# An antibody Fv against a molybdopterin synthase sulfur carrier subunit

The target is the sulfur carrier subunit of molybdopterin synthase from an Omnitrophica bacterium.

Target sequence: MMKTIRIQYFARLREDRGQSEEEWSTDCRSVKELYAQLQAAHGLSLAPASVRPAVNGAYTTWETELNDRDEVVFIPPVAGG

Starting heavy and light variable domains: VH: QVQLVQSGAELKKPGSSVKVSCKASGYTGTEYSINWVKQAPGQGLEWIGRILVEIGLTHYNQDFKDKATLTVDKSTNTAYMELSSLRSEDTAVYYCARNDPTGMLDWGQGTLVTVSS VL: DIQMTQSPSTLSASVGDRVTITCKASENVQSYLSWYQQKPGKAPKLLIYGASSLHTGVPSRFSGSGSGTDFTLTISSLQPDDFATYYCGQGKRIPVTFGQGTKVEVK

Computed backbone of the complex, before any changes:
Amino acid sequence: MMKTIRIQYFARLREDRGQSEEEWSTDCRSVKELYAQLQAAHGLSLAPASVRPAVNGAYTTWETELNDRDEVVFIPPVAGG
Amino acid sequence: QVQLVQSGAELKKPGSSVKVSCKASGYTGTEYSINWVKQAPGQGLEWIGRILVEIGLTHYNQDFKDKATLTVDKSTNTAYMELSSLRSEDTAVYYCARNDPTGMLDWGQGTLVTVSS
Amino acid sequence: DIQMTQSPSTLSASVGDRVTITCKASENVQSYLSWYQQKPGKAPKLLIYGASSLHTGVPSRFSGSGSGTDFTLTISSLQPDDFATYYCGQGKRIPVTFGQGTKVEVK
């Protein structure tokens, strides 16, 4: 089922993507599948193990199922510069 | 263990504002969200919004987007909710609640805000 | 917004009774459903998360079941400490929404 996901990018991932947010149409079921799709499409440099996903303002697991109009953010590690 | 301690009760006049604090203690990380929940006298629970502490990202109930402003100070592990343009219908107990993937685990003791002319 | 409807609104019961409270969501929330207990003058307290998982320290007489749109909280043998108001809340979509509450009171 096709959904529109609002994605926010921070730090390295924002640099990789070249913008801070986007709407993304997808039939991916999980956060994990979404990240893989975005990584392939945009060349995101960080492996999933280095990133914490959050959906609608709450930290979640990679297995979490997506819903239409979810806001998904991928939070890179807290690193100094 | 995590404990959320909120600031004390407030008595306010219509048109003023109030800032309620919610200090987390016993938690050493920033990987959580702080939710704010309204409970008017004799009523149920109404979600105001939440803030993702690590990056300061906020999500609001549309009904509160022009009423409430959520902020966090990571250095003190204190979340804040400011209510503006207070009216009598804003009289309520306001709770902060920490959530992780499992739900709203820890709740503050509540802050009574009374708006009276 | 996902509307959460609890039944009944008020329930009179005696110690030892089996108590069942239902919660219906207007949309599929999968298992992103929690149950909370609130006593007068106190903050809500988490009982059940993920529809059926018992939160640490909650007595085993509490159980939750259901998925999708229909959920149930059961207290197998009501104790004096269990007279309170119970709320369900969904975390699937923002805004987070709660049922209107079920007051369990002494018969």
């Amino acid at each position: 089922m096709m959904k529109t996901i609002r994605i926010q990018y921070f730090a390295r991932l924002r640099e990789d993507r070249g913008q801070s947010e986007e709407e993304w149409s997808t039939d991916c079921r999980s956060v994990k599948e979404l990240y893989a799709q975005l990584q392939a499409a945009h060349g995101l440099s960080l492996a999933p193990a280095s990133v914490r996903p959050a959906v609608n303002g709450a930290y979640t697991t990679w297995e979490t199922e997506l819903n239409d109009r979810d806001e998904v953010v991928f939070i890179p590690p807290v690193a100094g510069g | 263990q995590v404990q959320l301690v909120q600031s004390g009760a407030e008595l306010k006049k219509p048109g003023s504002s109030v800032k309620v604090s919610c200090k987390a203690s016993g938690y050493t990380g920033t990987e959580y969200s702080i939710n704010w929940v309204k409970q008017a006298p004799g009523q149920g629970l109404e979600w105001i919004g939440r803030i993702l502490v690590e990056i300061g990202l906020t999500h609001y109930n549309q009904d509160f987007k022009d009423k409430a402003t959520l902020t966090v100070d990571k250095s003190t592990n204190t979340a804040y909710m400011e209510l503006s343009s207070l009216r009598s219908e804003d009289t309520a107990v306001y709770y902060c609640a920490r959530n992780d993937p499992t739900g709203m685990l820890d709740w503050g003791q509540g802050t009574l805000v009374t708006v009276s002319s | 917004d996902i509307q959460m409807t609890q039944s009944p609104s008020t329930l009179s019961a005696s110690v030892g009774d089996r108590v069942t409270i239902t919660c219906k969501a207007s949309e599929n929330v999968q298992s992103y459903l929690s149950w909370y207990q609130q006593k007068p003058g106190k903050a809500p307290k988490l009982l059940i998360y993920g529809a059926s998982s018992l939160h640490t320290g909650v007595p085993s007489r509490f159980s939750g079941s259901g998925s999708g749109t229909d959920f149930t909280l059961t207290i197998s043998s009501l104790q004096p400490d269990d007279f309170a108001t119970y709320y369900c809340g969904q975390g699937k979509r923002i805004p987070v929404t709660f049922g209107q509450g079920t007051k369990v009171e002494v018969k």

The target's site combines strand residues, including R52, A54, V73 and I75, with loop residues, including F10 and N56 through T60. Numbering is sequential along each chain, and binder residues are marked heavy or light.

All structures, gains, losses and ties here are computed estimates, not measurements. Each variant adds one mutation to the reference, the best design so far.

## The heavy loops around target Y59

Is heavy P101E predicted to help or hurt binding?

Result: It helps, and becomes the reference. In CDR-H3, proline rests against target Y59 and T60. Glutamate keeps both contacts and adds a salt bridge to target R52, probably the source of the gain. Heavy L52 and I55 also pick up target A54 and V73, respectively.

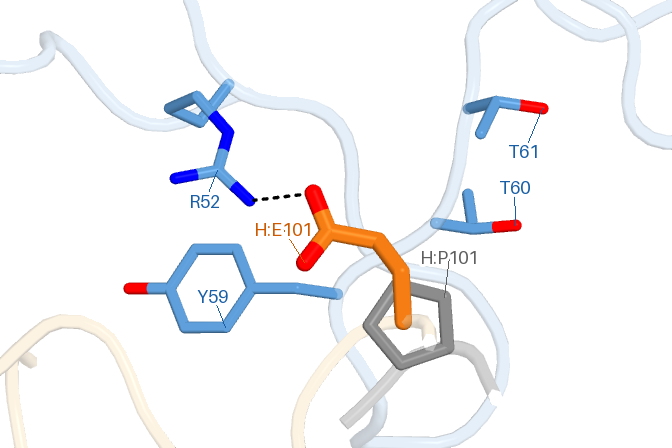
Heavy P101E near target R52, Y59 and T60, with the old side chain gray, the new one orange and target residues blue. Each close-up shows one of several predicted models, with close polar atoms joined by dashes; some don't hold up in repeat predictions, and the text doesn't count them.

Is heavy L52H a favourable change in the model?

Result: No, it is strongly unfavourable. This CDR-H2 leucine lies against target A54, G57 and Y59. With histidine, no reliable bound arrangement emerges. A rigid, polar ring may fit this largely nonpolar surface poorly.

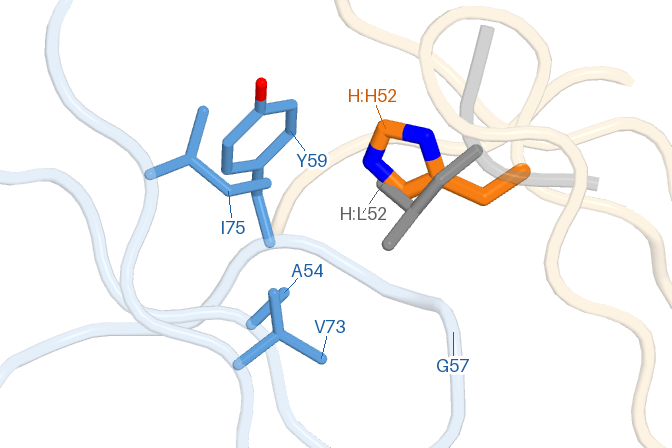
Heavy L52H beside target A54, G57 and Y59.

Is heavy E101S expected to bind better, worse or about equally?

Result: Worse. Serine loses the salt bridge to target R52 and the packing on T60, and only grazes Y59. Heavy I55 also loses target V73. The position appears to benefit from glutamate's reach and charge.

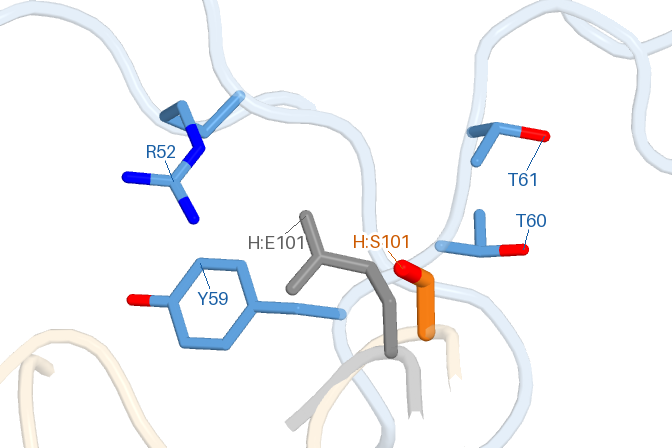
Heavy E101S near target R52, Y59 and T60.

Where does heavy T30P land relative to the reference?

Result: On par in the prediction, so it is not kept. Threonine and proline both just brush target Y59 from CDR-H1, suggesting that this peripheral position contributes little.

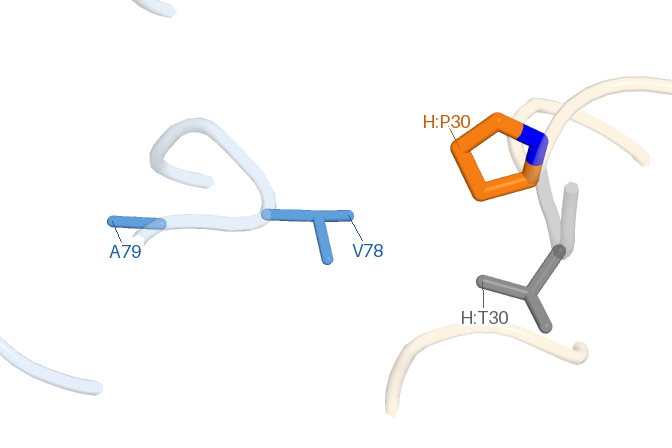
Heavy T30P with target V78 and A79.

## Around target N56 through Y59

Should light I94T go into affinity maturation?

Result: No; it is predicted to undermine binding. Both residues contact target N56 from CDR-L3. The variant gains hydrogen bonds from light Y32 to target T64 and from light K92 to the target E65 backbone, yet still falls behind. Isoleucine's larger nonpolar surface may matter more.

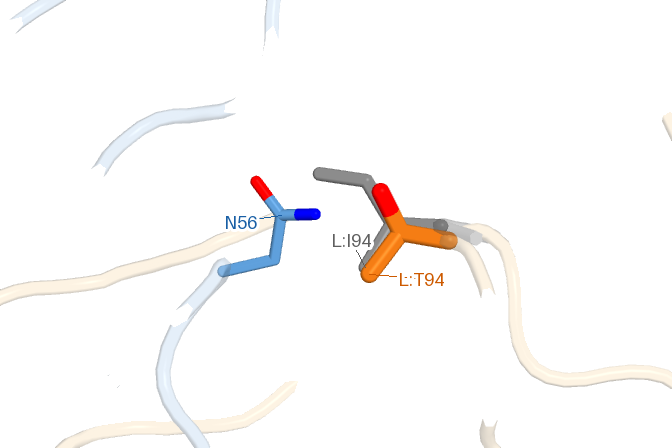
Light I94T beside target N56.

Does heavy R50L help or hurt modelled binding?

Result: It hurts badly. This CDR-H2 arginine hydrogen-bonds to the backbone of target N56 and lies against G57 and A58. Leucine's side chain cannot donate that bond, and the variant has no dependable placement on the target.

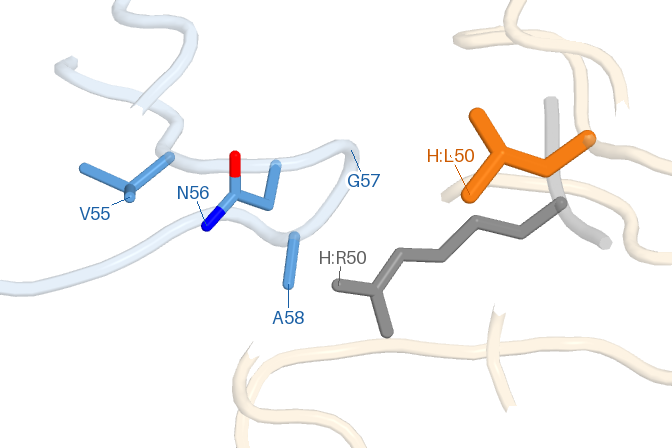
Heavy R50L near target N56, G57 and A58.

Is heavy Y32R predicted to be favourable?

Result: No, unfavourable. Either residue makes only glancing contact with target Y59 from CDR-H1, but the variant loses the salt bridge between heavy E101 and target R52. The added positive charge may compete for the glutamate or shift its loop.

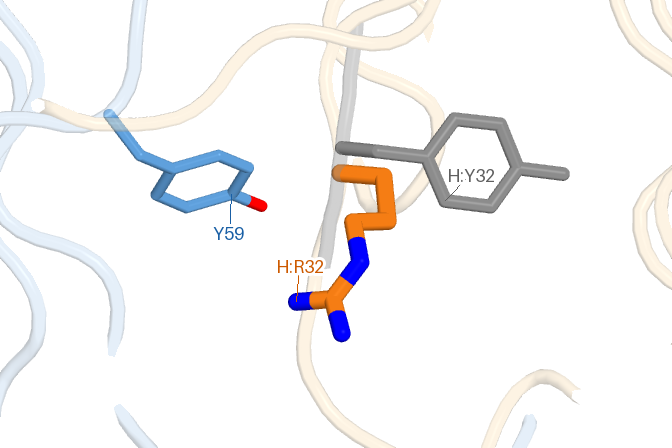
Heavy Y32R near target Y59.

How tightly is heavy R50I expected to bind, compared with the reference?

Result: Less tightly. Isoleucine keeps the packing on target G57 and A58 but loses the bond to the N56 backbone. Heavy H59 trades packing on target G57 for a hydrogen bond to its backbone. Both nonpolar replacements suggest that arginine's hydrogen bond matters, though the contacts do not explain why leucine fares worse.

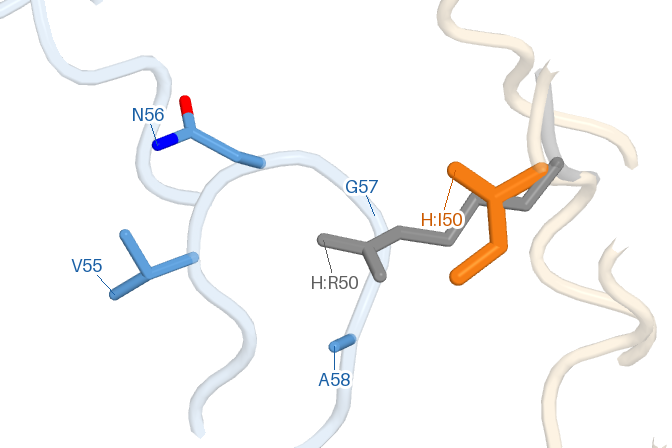
Heavy R50I near target N56, G57 and A58.

Where does the prediction place heavy N99Q?

Result: Above the reference, which it replaces. Both amides scarcely reach target A58 from CDR-H3, so the contacts do not explain the gain. The longer glutamine may support the loop better.

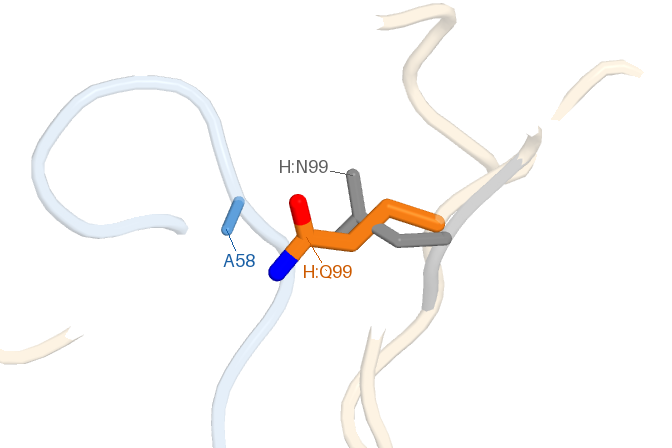
Heavy N99Q near target A58.

## The rim of the heavy-chain interface

Does heavy E54F belong in affinity maturation?

Result: No; it appears to weaken predicted binding. This CDR-H2 glutamate skims target Y59, I75 and V78. Phenylalanine packs against I75 and V78, but heavy I55 loses its own contact with target I75. The ring may displace a useful neighbour.

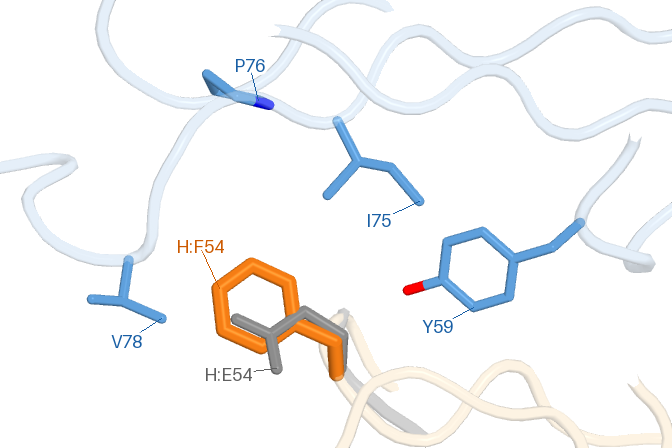
Heavy E54F among target Y59, I75 and V78.

Is heavy D100I expected to help or hurt?

Result: Neither, and it is set aside. Aspartate hardly meets target Y59. With isoleucine, this CDR-H3 position forms a backbone-to-backbone hydrogen bond with Y59, and heavy E101 gains packing on the same tyrosine. These additions bring no net predicted benefit.

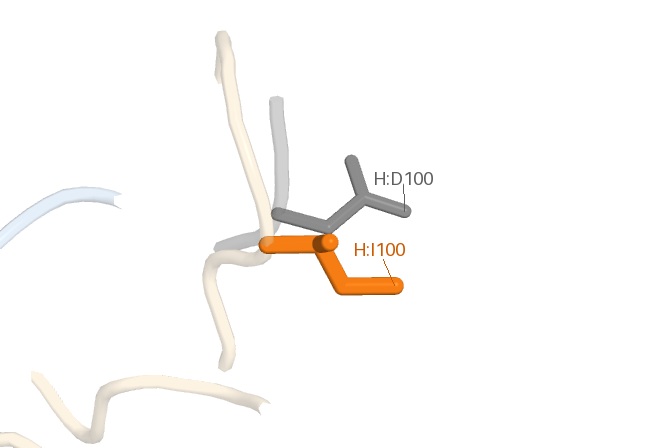
Heavy D100I, with no target residue close enough to be drawn.

Is heavy H59Y a favourable change for computed binding?

Result: It is neutral, so histidine stays. Both rings lie against target N56 and G57 from CDR-H2. Tyrosine exchanges the hydrogen bond to target E71 for packing on it, apparently an even trade.

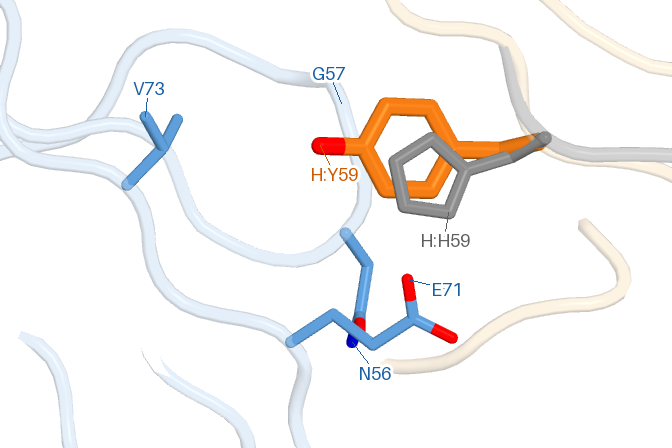
Heavy H59Y beside target N56, G57 and E71.

## The heavy chain near target G57 and A58

Is heavy S33D predicted to bind better, worse or about equally?

Result: Far worse. This CDR-H1 serine hydrogen-bonds to the backbone of target G57. With aspartate, the model finds no convincing complex. A larger, charged group that cannot ordinarily donate a hydrogen bond probably suits this close approach poorly.

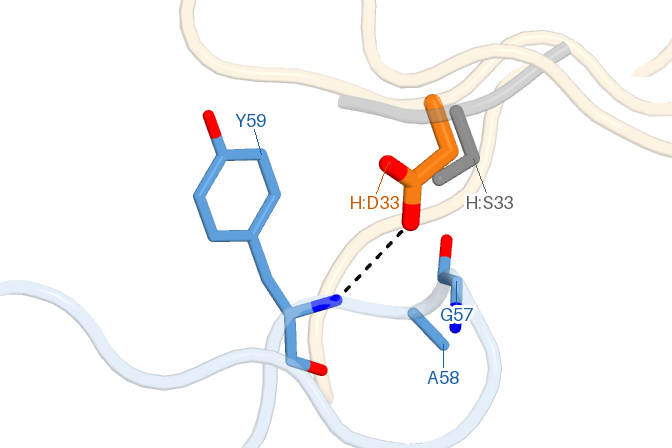
Heavy S33D near target G57, A58 and Y59.

Where does heavy Q99T land relative to the reference?

Result: Below it in predicted binding. Threonine, like glutamine, only grazes target A58. Heavy D100 gains a backbone bond with target Y59, and heavy E101 gains packing there, so the contacts do not account for the loss. Glutamine beats both shorter residues, perhaps through its length.

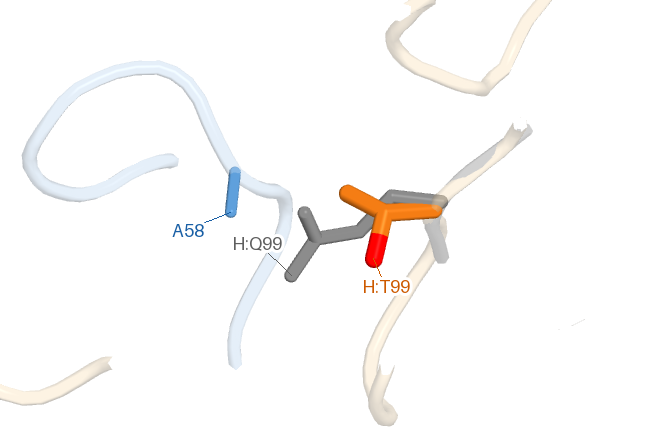
Heavy Q99T near target A58.

Should heavy I34M go into affinity maturation?

Result: Yes; it is predicted to boost binding and becomes the reference. Neither residue holds a steady target contact from CDR-H1, so the effect is probably indirect, perhaps through internal packing. Heavy E101 gains contact with target Y59, but that also happens with heavy D100I and Q99T without improvement.

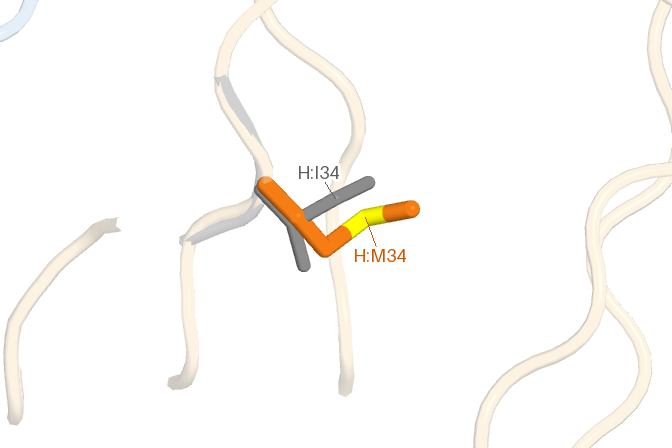
Heavy I34M, with no target residue close enough to be drawn.

## What the target wants from a binder

The best design carries heavy P101E, N99Q and I34M. It is predicted to bind far better than the start, with moderate confidence in its interface.

Final sequences: VH: QVQLVQSGAELKKPGSSVKVSCKASGYTGTEYSMNWVKQAPGQGLEWIGRILVEIGLTHYNQDFKDKATLTVDKSTNTAYMELSSLRSEDTAVYYCARQDETGMLDWGQGTLVTVSS VL: DIQMTQSPSTLSASVGDRVTITCKASENVQSYLSWYQQKPGKAPKLLIYGASSLHTGVPSRFSGSGSGTDFTLTISSLQPDDFATYYCGQGKRIPVTFGQGTKVEVK

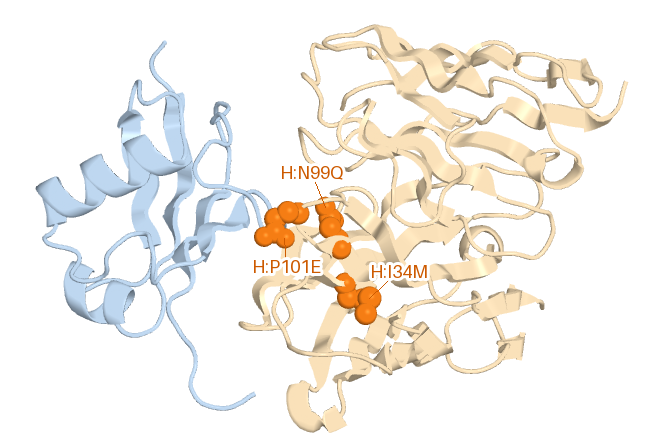
The whole final complex, with the target pale blue, the binder pale orange and the side chains that differ from the start as orange spheres.

The predictions favor an interface carried mainly by the heavy chain. Target R52 pairs with glutamates at heavy 31 and 101. The backbone of target N56 and G57 is best served by arginine at heavy 50 and a small serine at heavy 33. Nonpolar heavy L52, I55 and L57 together cover target F10, A54, Y59, V73 and I75, although heavy E31, I55 and L57 were never varied.

At light 94, isoleucine is preferred to threonine against target N56. Glutamine at heavy 99 and methionine at heavy 34 seem to help indirectly, while heavy 30, 59 and 100 each tolerate the one replacement tried.

The predictions most strongly disfavor aspartate at heavy 33, leucine at heavy 50 and histidine at heavy 52. They also advise against isoleucine at heavy 50, serine at heavy 101, arginine at heavy 32, phenylalanine at heavy 54 and threonine at heavy 99. Extra contacts alone do not reliably improve predicted binding.